Edits to a minibinder against sarcosine oxidase subunit gamma

The target was sarcosine oxidase subunit gamma from Nocardioidaceae, or possibly one domain of it: MTADVLALRRSPLHGTGFGLAAPGLTMAEEPFRSLVEVRSPAAPAGELVWRLGPDWWLVDGPPAPVVALEVPLAGELRAAGGVATDVSAHRTTLVLTGPHAATLIAHGCPIDLSIVPVGGCVQGTLAGAQVALGRTGPDSLRVYVRAAFARHLATWLSDAATPYVE

The starting design was a minibinder of 72 residues: MSKLEELVKKIGSFGIYLKEEYEEFIKKFGEKPSGFYSDKELLKASELLDNGSIEPEYDPESKEILIFLDNN

In silico complex, binder last:
Amino acid sequence: MTADVLALRRSPLHGTGFGLAAPGLTMAEEPFRSLVEVRSPAAPAGELVWRLGPDWWLVDGPPAPVVALEVPLAGELRAAGGVATDVSAHRTTLVLTGPHAATLIAHGCPIDLSIVPVGGCVQGTLAGAQVALGRTGPDSLRVYVRAAFARHLATWLSDAATPYVE
Amino acid sequence: MSKLEELVKKIGSFGIYLKEEYEEFIKKFGEKPSGFYSDKELLKASELLDNGSIEPEYDPESKEILIFLDNN
Repeated sequence: MTADVLALRRSPLHGTGFGLAAPGLTMAEEPFRSLVEVRSPAAPAGELVWRLGPDWWLVDGPPAPVVALEVPLAGELRAAGGVATDVSAHRTTLVLTGPHAATLIAHGCPIDLSIVPVGGCVQGTLAGAQVALGRTGPDSLRVYVRAAFARHLATWLSDAATPYVE
Repeated sequence: MSKLEELVKKIGSFGIYLKEEYEEFIKKFGEKPSGFYSDKELLKASELLDNGSIEPEYDPESKEILIFLDNN
């Protein structure tokens, strides 16, 4: 196995042109985040730690420089006592910010987002894609989507964002 | 040069997929899902193509090489 094949690395949204930077709404992919699911009775350490359910956490960390087997974050969390699983390869992260972000998501998500506090995370569907939605601020949401569904979701978001561009 | 690199050089477009998820997605949405292109999937696909454990498929409509991996 050679490093030459790793030159083919890309996000599932490569070539799509996904993204928006408008006064009321910014949408961007943050590809290659280190995403680790942890099974533990206690919250793992980290700045972006989401509770997915009982004893079940998603830890979101910076991209690793080179990942042949698993992101280093997975080993770190396992060493800290959790059962850790690297899910980075099969997810990507979309970041929506601005006063229209939650309203946009609400058009495709049956979950009432008004009940999700800053620091809270819910799992559900967005435009038919399984997602985890983490709220980082009043107008700031992170959407964790299965890589296979990323282009579908990105297309839906781009189309849904049309009324809010101005 | 690996077989994956040769195929991509010749055709220019590829996607790595999990077979069951690919079929599930098409059934649900009537279109192809996004491909996987992370380090682990590239290494696994390259290894399996080189040792003959899998064969690539070609989609003439999208002009894309399809590489299917098992879920587990």

The site brought together the target's N-terminal helix and the loop after it, from D4 to P12, a patch around D86, A89 and H90, and the stretch from R146 to H152. The binder's first and third helices lay against target V5, L6 and L8. Its second helix faced target R146, A148, F149 and H152, and the following loop hydrogen-bonded to the target's backbone.

Every structure and binding effect here was predicted by a model, and none should be taken as an experimental result. Each variant was made from, and compared with, the best design up to that point, which I will call the template.

The first variant, E21D/Y37K, was predicted to strengthen binding. In the binder's second helix, the shorter aspartate kept the salt bridge to target R146 but gave up packing against R146 and A148. In the loop, lysine preserved the backbone hydrogen bond to target R10, and its packing moved from R10 and P12 to R9 and R10. Binder E24 also settled against target F149. Neither edit could be credited alone, and both entered the template.

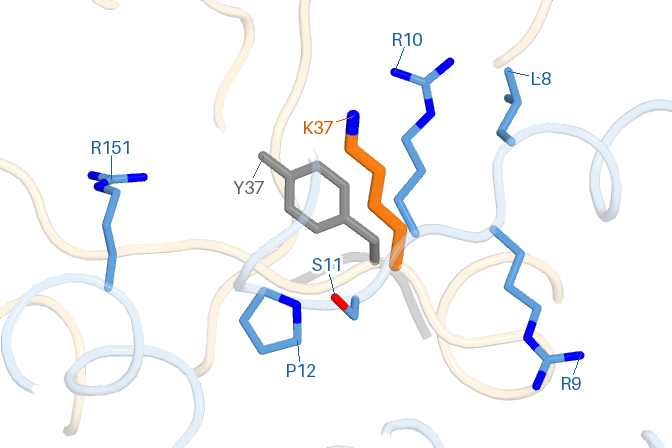
Binder Y37K is shown with the old side chain in gray, the new one in orange, and target residues including R9, R10 and P12 in blue. In every panel, a dashed line is a polar contact in that particular model; the discussion ignores those that don't recur across predictions.

E5H, in the binder's first helix, was predicted to be neutral. The glutamate had rested on target V5, close to the like charge of D4. Histidine removed that repulsion, packed against both residues and hydrogen-bonded to the D4 backbone. The chemistry looked tidier, but it apparently mattered little, and the template stayed.

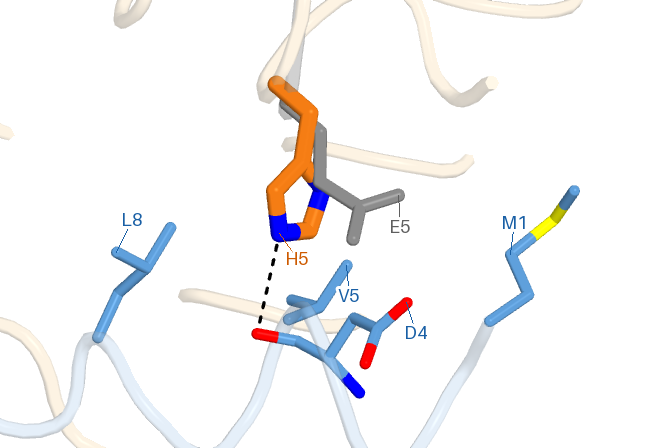
Binder E5H is shown beside target M1, D4, V5 and L8.

With E24V, the prediction came out about level. This glutamate in the second helix had formed a salt bridge with target R146 and leaned on F149, whereas valine only grazed F149. Perhaps the bridge was dispensable because binder D21 also paired with that arginine. The template kept E24.

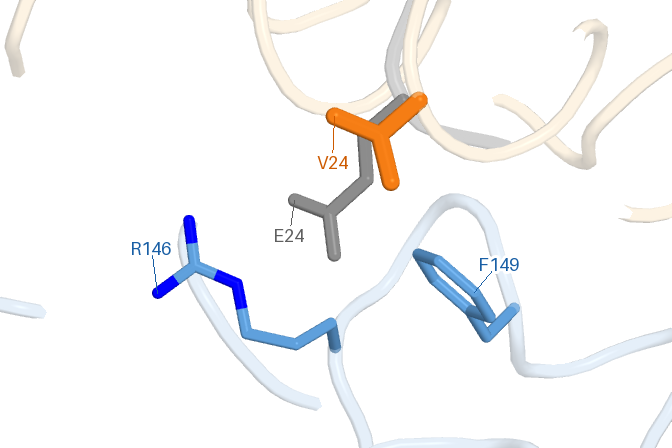
Binder E24V appears with target R146 and F149.

E5Y/F25Y was computed to be strongly unfavorable and was dropped. Binder Y5 lay against target D4 instead of V5. In the second helix, Y25 retained the phenylalanine's contacts with target F149 and H152 and added A148, but binder S34 lost its backbone-to-backbone bond with A148, and binder F29 left target G128. The extra hydroxyl may have crowded a snug aromatic patch, although the pairing left the blame uncertain.

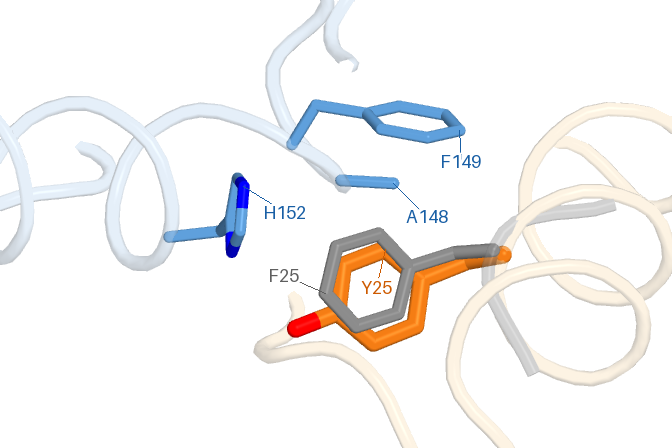
Binder F25Y is drawn against target A148, F149 and H152.

S2F/E5I left predicted binding about where it was. Near the binder's N-terminus, phenylalanine merely brushed target M1, much as serine had. Isoleucine removed the charge beside target D4 and packed against D4 and V5, while binder L43 lost touch with target T2. Extra hydrophobic bulk here seemed to buy nothing, and neither edit was kept.

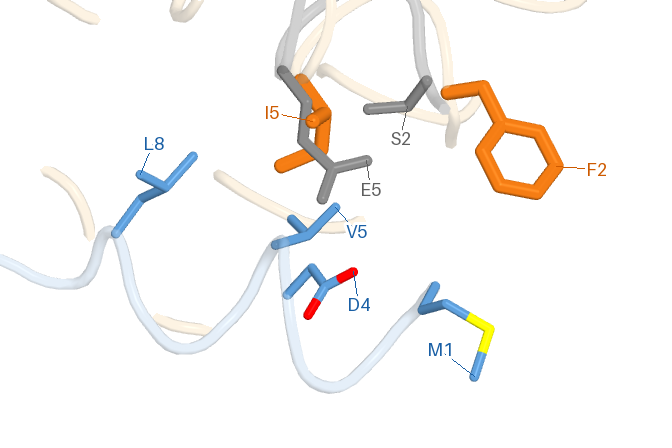
Binder S2F/E5I is shown near target M1, D4, V5 and L8.

E41S, in the third helix, came out ahead in the prediction. The glutamate had packed against target A89, and serine scarcely reached it. Around it, however, binder F36 gained contacts with target H90 and R91, and binder K40 packed against target D86, though binder L4 slipped off target L8. A small, uncharged side chain may have let its neighbors sit closer, or avoided the cost of partly burying a carboxylate. E41S joined the template.

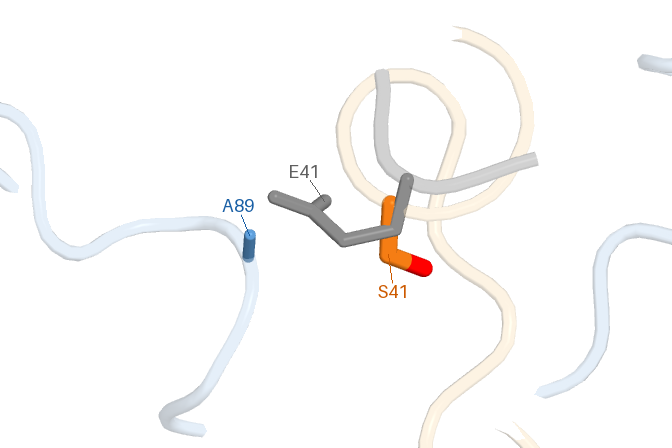
Binder E41S appears next to target A89.

For E5Q, the model predicted no real change. Glutamine kept the packing on target V5 while removing the negative charge near D4. Farther off, binder K40 traded packing on target D86 for a salt bridge with E70. Relieving the repulsion again brought no evident reward, so E5 remained.

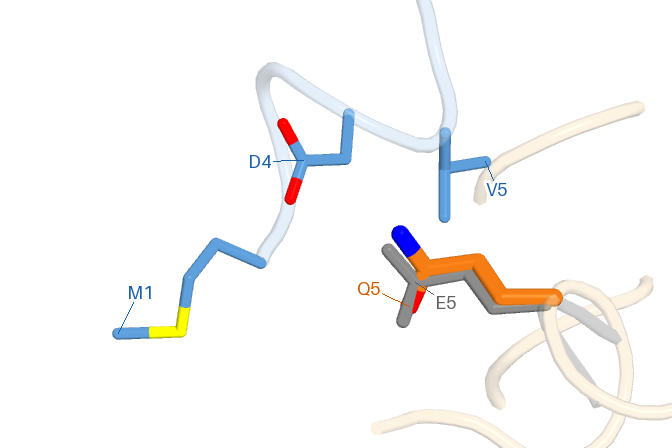
Binder E5Q is drawn with target M1, D4 and V5.

D21W/S38G was far less likely to bind, by the model. In the template, D21 had formed a salt bridge with target R146, and loop residue S38 had lightly touched target R9, F32 and A89. The variant could not be placed reliably, so there were no new contacts to read. Replacing an acid with a bulky ring, or loosening the loop with glycine, could each have done harm. Both edits were discarded.

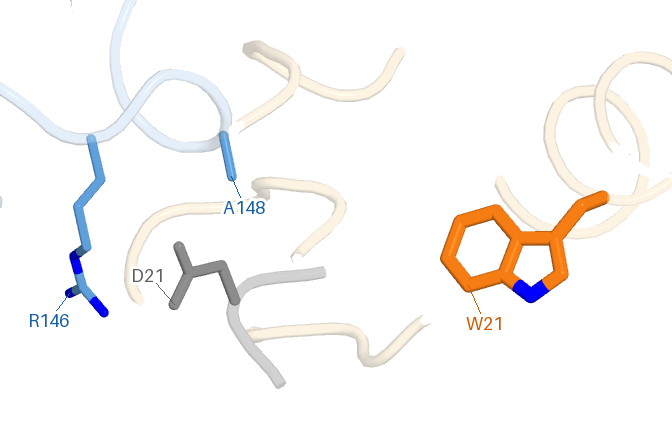
Binder D21W is shown near target R146 and A148, with the variant laid onto the earlier design's pose.

E5D was computed to be neither favorable nor unfavorable. The shorter acid stayed near target D4 and no longer packed on V5, and the backbone of binder K32 lost a hydrogen bond to target R151. Neither the charge nor the packing at binder position 5 appeared to count for much. The template was unchanged.

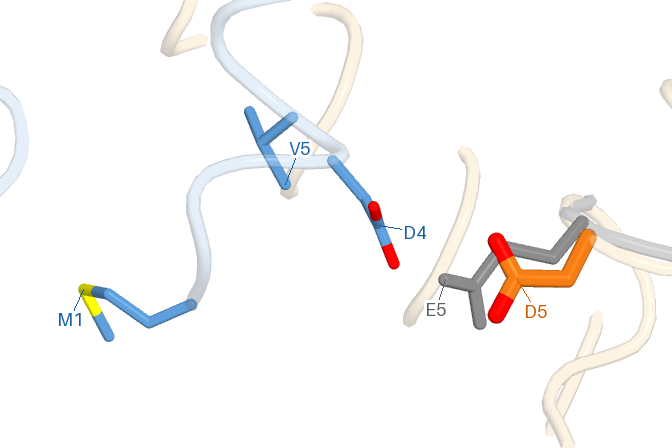
Binder E5D appears alongside target M1, D4 and V5.

S38A was predicted to weaken binding greatly. Alanine actually packed against target A89, which serine had only skimmed. But earlier in the loop, binder S34 lost its hydrogen bond to the backbone of target A147 and its backbone-to-backbone bond with A148, and binder K32 lost its bond to target R151. A serine just before a helix often caps it, so the hydroxyl may have held this loop and the third helix in register. That would also fit the earlier variant with glycine here. The template retained S38.

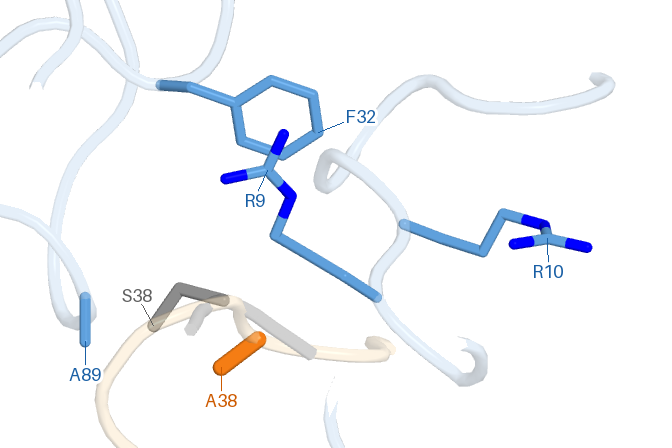
Binder S38A is shown among target R9, R10, F32 and A89.

Y22V/F25W came out far behind in the prediction and was set aside. Both positions lay in the second helix, where Y22 had been marginally in contact with target A148 and F25 had packed against target F149 and H152. No trustworthy pose emerged for the variant. Tryptophan may have been too large for that patch, or valine, a poor helix former, may have unsettled the binder itself.

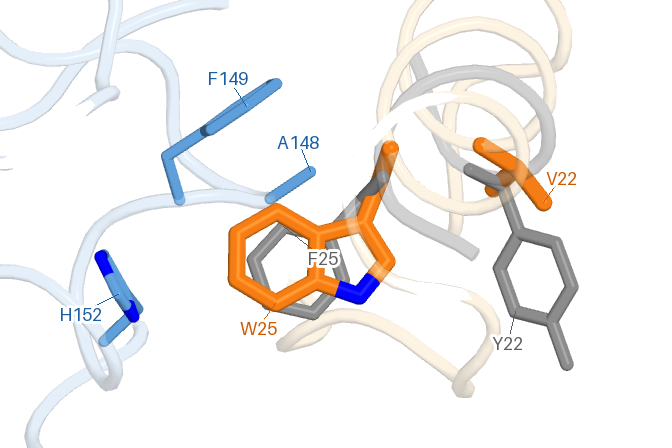
Binder Y22V/F25W is drawn with target A148, F149 and H152.

L4M/S34G was predicted to be deleterious. In the first helix, methionine made the same faint contact with target V5 as leucine had. The loop changed more: S34 had hydrogen-bonded to the backbone of target A147, A148 and R151, and glycine only hovered near them. Binder K32 also lost its bond to target R151. The loss of this polar anchor was the likelier cause, though S34G was never tried alone, and neither edit went forward.

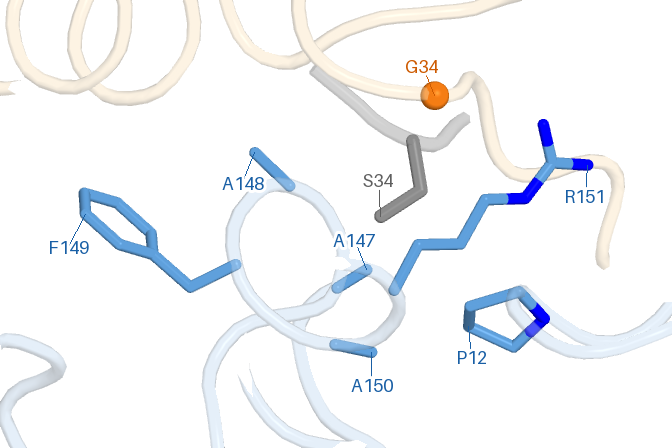
Binder S34G appears beside target P12 and the stretch from A147 to R151.

K40D, in the third helix, was computed to be unfavorable. Lysine had lain along target L69 and D86 and formed a salt bridge with the latter. Aspartate made only glancing contact with target V66 and A89, and binder F36 lost packing on target S11, F32 and H90. Reversing the charge presumably turned an attraction to that acidic spot into a repulsion. The lysine stayed.

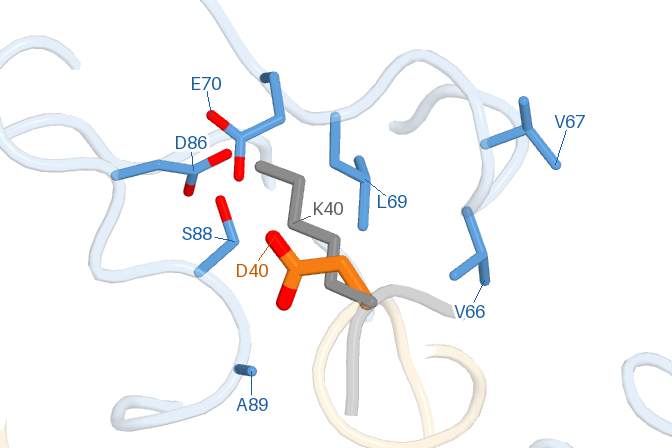
Binder K40D is shown with target residues including V66, L69, D86 and A89.

Y22T/G35A made little difference to predicted binding. Like the residues they replaced, threonine was hardly in contact with target A148, and alanine, in the loop, just brushed target S11 and P12. Elsewhere, gains and losses may have offset each other, as binder F25 reached target A148 while binder F36 left target H90 and R91. The pair was not adopted.

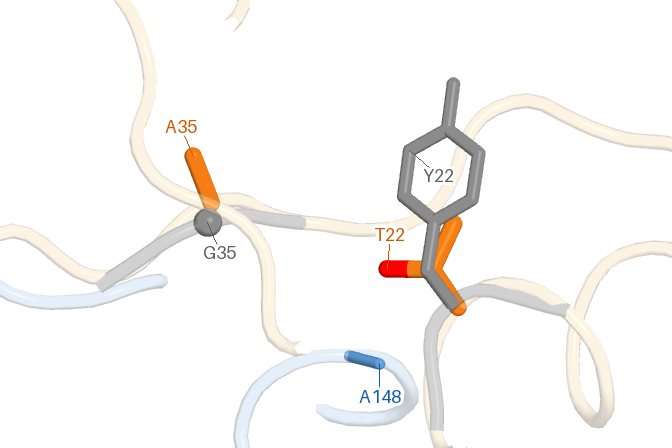
Binder Y22T/G35A is drawn with target A148.

G35A/F36S was predicted to be beneficial. Alanine again made only light contact, now with target P12 and A147. The phenylalanine had packed broadly across target S11, P12, F32, A89, H90, R91 and A147, and serine replaced all that with a hydrogen bond to the A89 backbone. A small polar group may have suited the exposed backbone there better than a large ring did. Since G35A had been part of a neutral pair, F36S was the more plausible contributor, but no variant isolated it. Both edits entered the template.

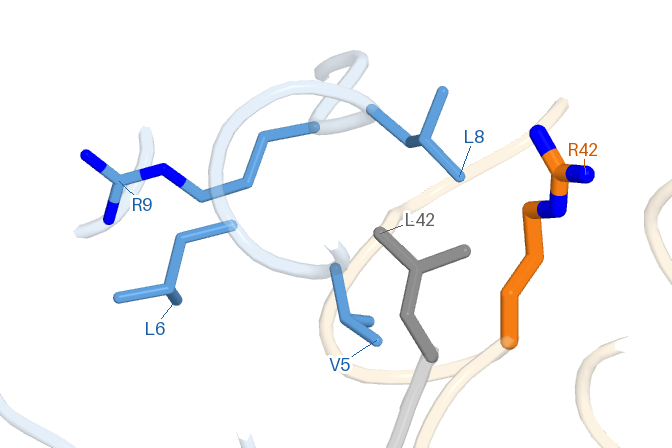
Binder L42R is shown with target V5, L6, L8 and R9.

That view of position 42 belongs to L4G/L42R, tried just before G35A/F36S on the preceding template, and predicted to weaken binding severely. Binder L4 had only grazed target V5, but L42, in the third helix, had nestled against target V5, L8 and R9. The model found no dependable placement for the variant. A charged arginine would probably fit poorly on that hydrophobic patch beside another arginine, and glycine could also have destabilized the first helix. Neither edit was retained.

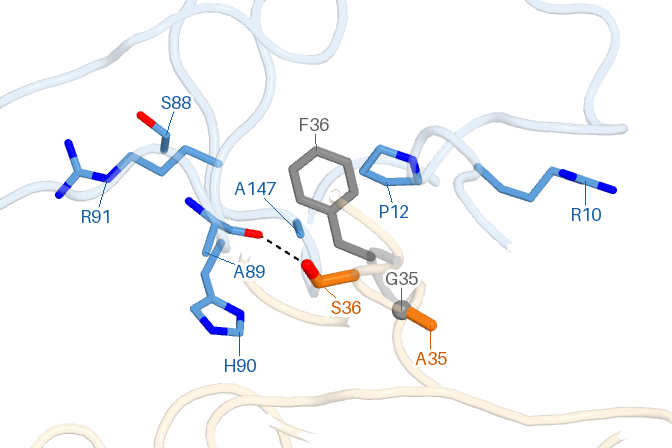
Binder G35A/F36S appears with target residues including P12, A89, H90, R91 and A147.

S2G, made on the template carrying G35A/F36S, was predicted to be neutral. Serine had been just within reach of target M1, and glycine made no persistent contact. As with phenylalanine earlier, this end of the binder seemed to contribute little, and S2 stayed.

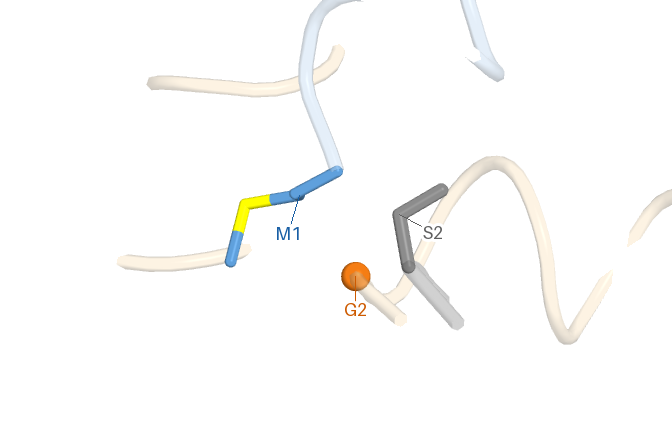
Binder S2G is shown near target M1.

L42P was much less likely to bind, by the model, and was rejected. Proline kept the contact with target R9 but lost the leucine's packing on V5 and L8. The binder shifted, and its residues K32 and S34 lost hydrogen bonds to the stretch from target A147 to R151. Proline lacks both leucine's reach and a backbone amide hydrogen, so it probably uncovered the hydrophobic patch and may have distorted the third helix too.

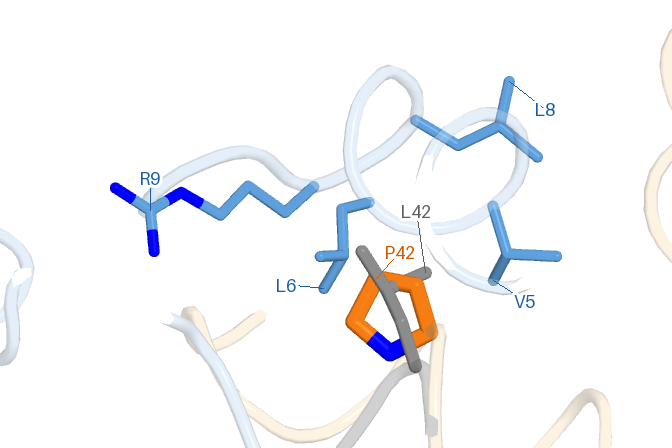
Binder L42P is drawn against target V5, L6, L8 and R9.

The best design overall carried E21D/G35A/F36S/Y37K/E41S. It came out far ahead of the starting design in the prediction, with a confidently modelled interface.

Its sequence was: MSKLEELVKKIGSFGIYLKEDYEEFIKKFGEKPSASKSDKSLLKASELLDNGSIEPEYDPESKEILIFLDNN

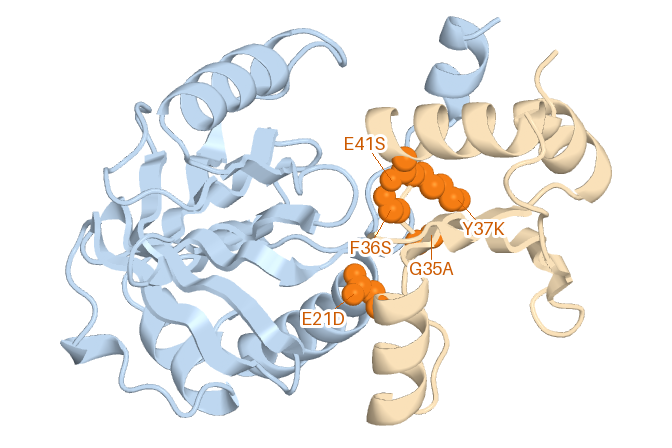
The whole final complex is shown with the target in pale blue, the binder in pale orange, and the side chains that differ from the start as orange spheres.

So what did this target want from a binder? The predictions favored small polar side chains that could meet its backbone. In the final design, binder S34 bonded to the backbone around target A147 to R151, while binder S36, S38 and S41 each bonded to that of target A89. Binder K37 held target R10 backbone to backbone. Around these, the favored design matched charges, with binder D21 and E24 at target R146, binder D39 at target R9, and binder K40 at target D86. Of these, E24 could be replaced at little predicted cost, while D39 was never varied.

The predictions also favored keeping the hydrophobic contacts, with phenylalanine at binder position 25, alongside F29, against target F149 and H152, and leucine at binder position 42 against target V5 and L8. They argued against alanine at binder position 38, an acid at 40 and proline at 42. Less certainly, because the edits came in pairs, they argued against glycine at 34 or 38, tryptophan at 21, larger rings at 25 and arginine at 42. Binder positions 2 and 5 accepted a range of side chains, but offered no predicted gain.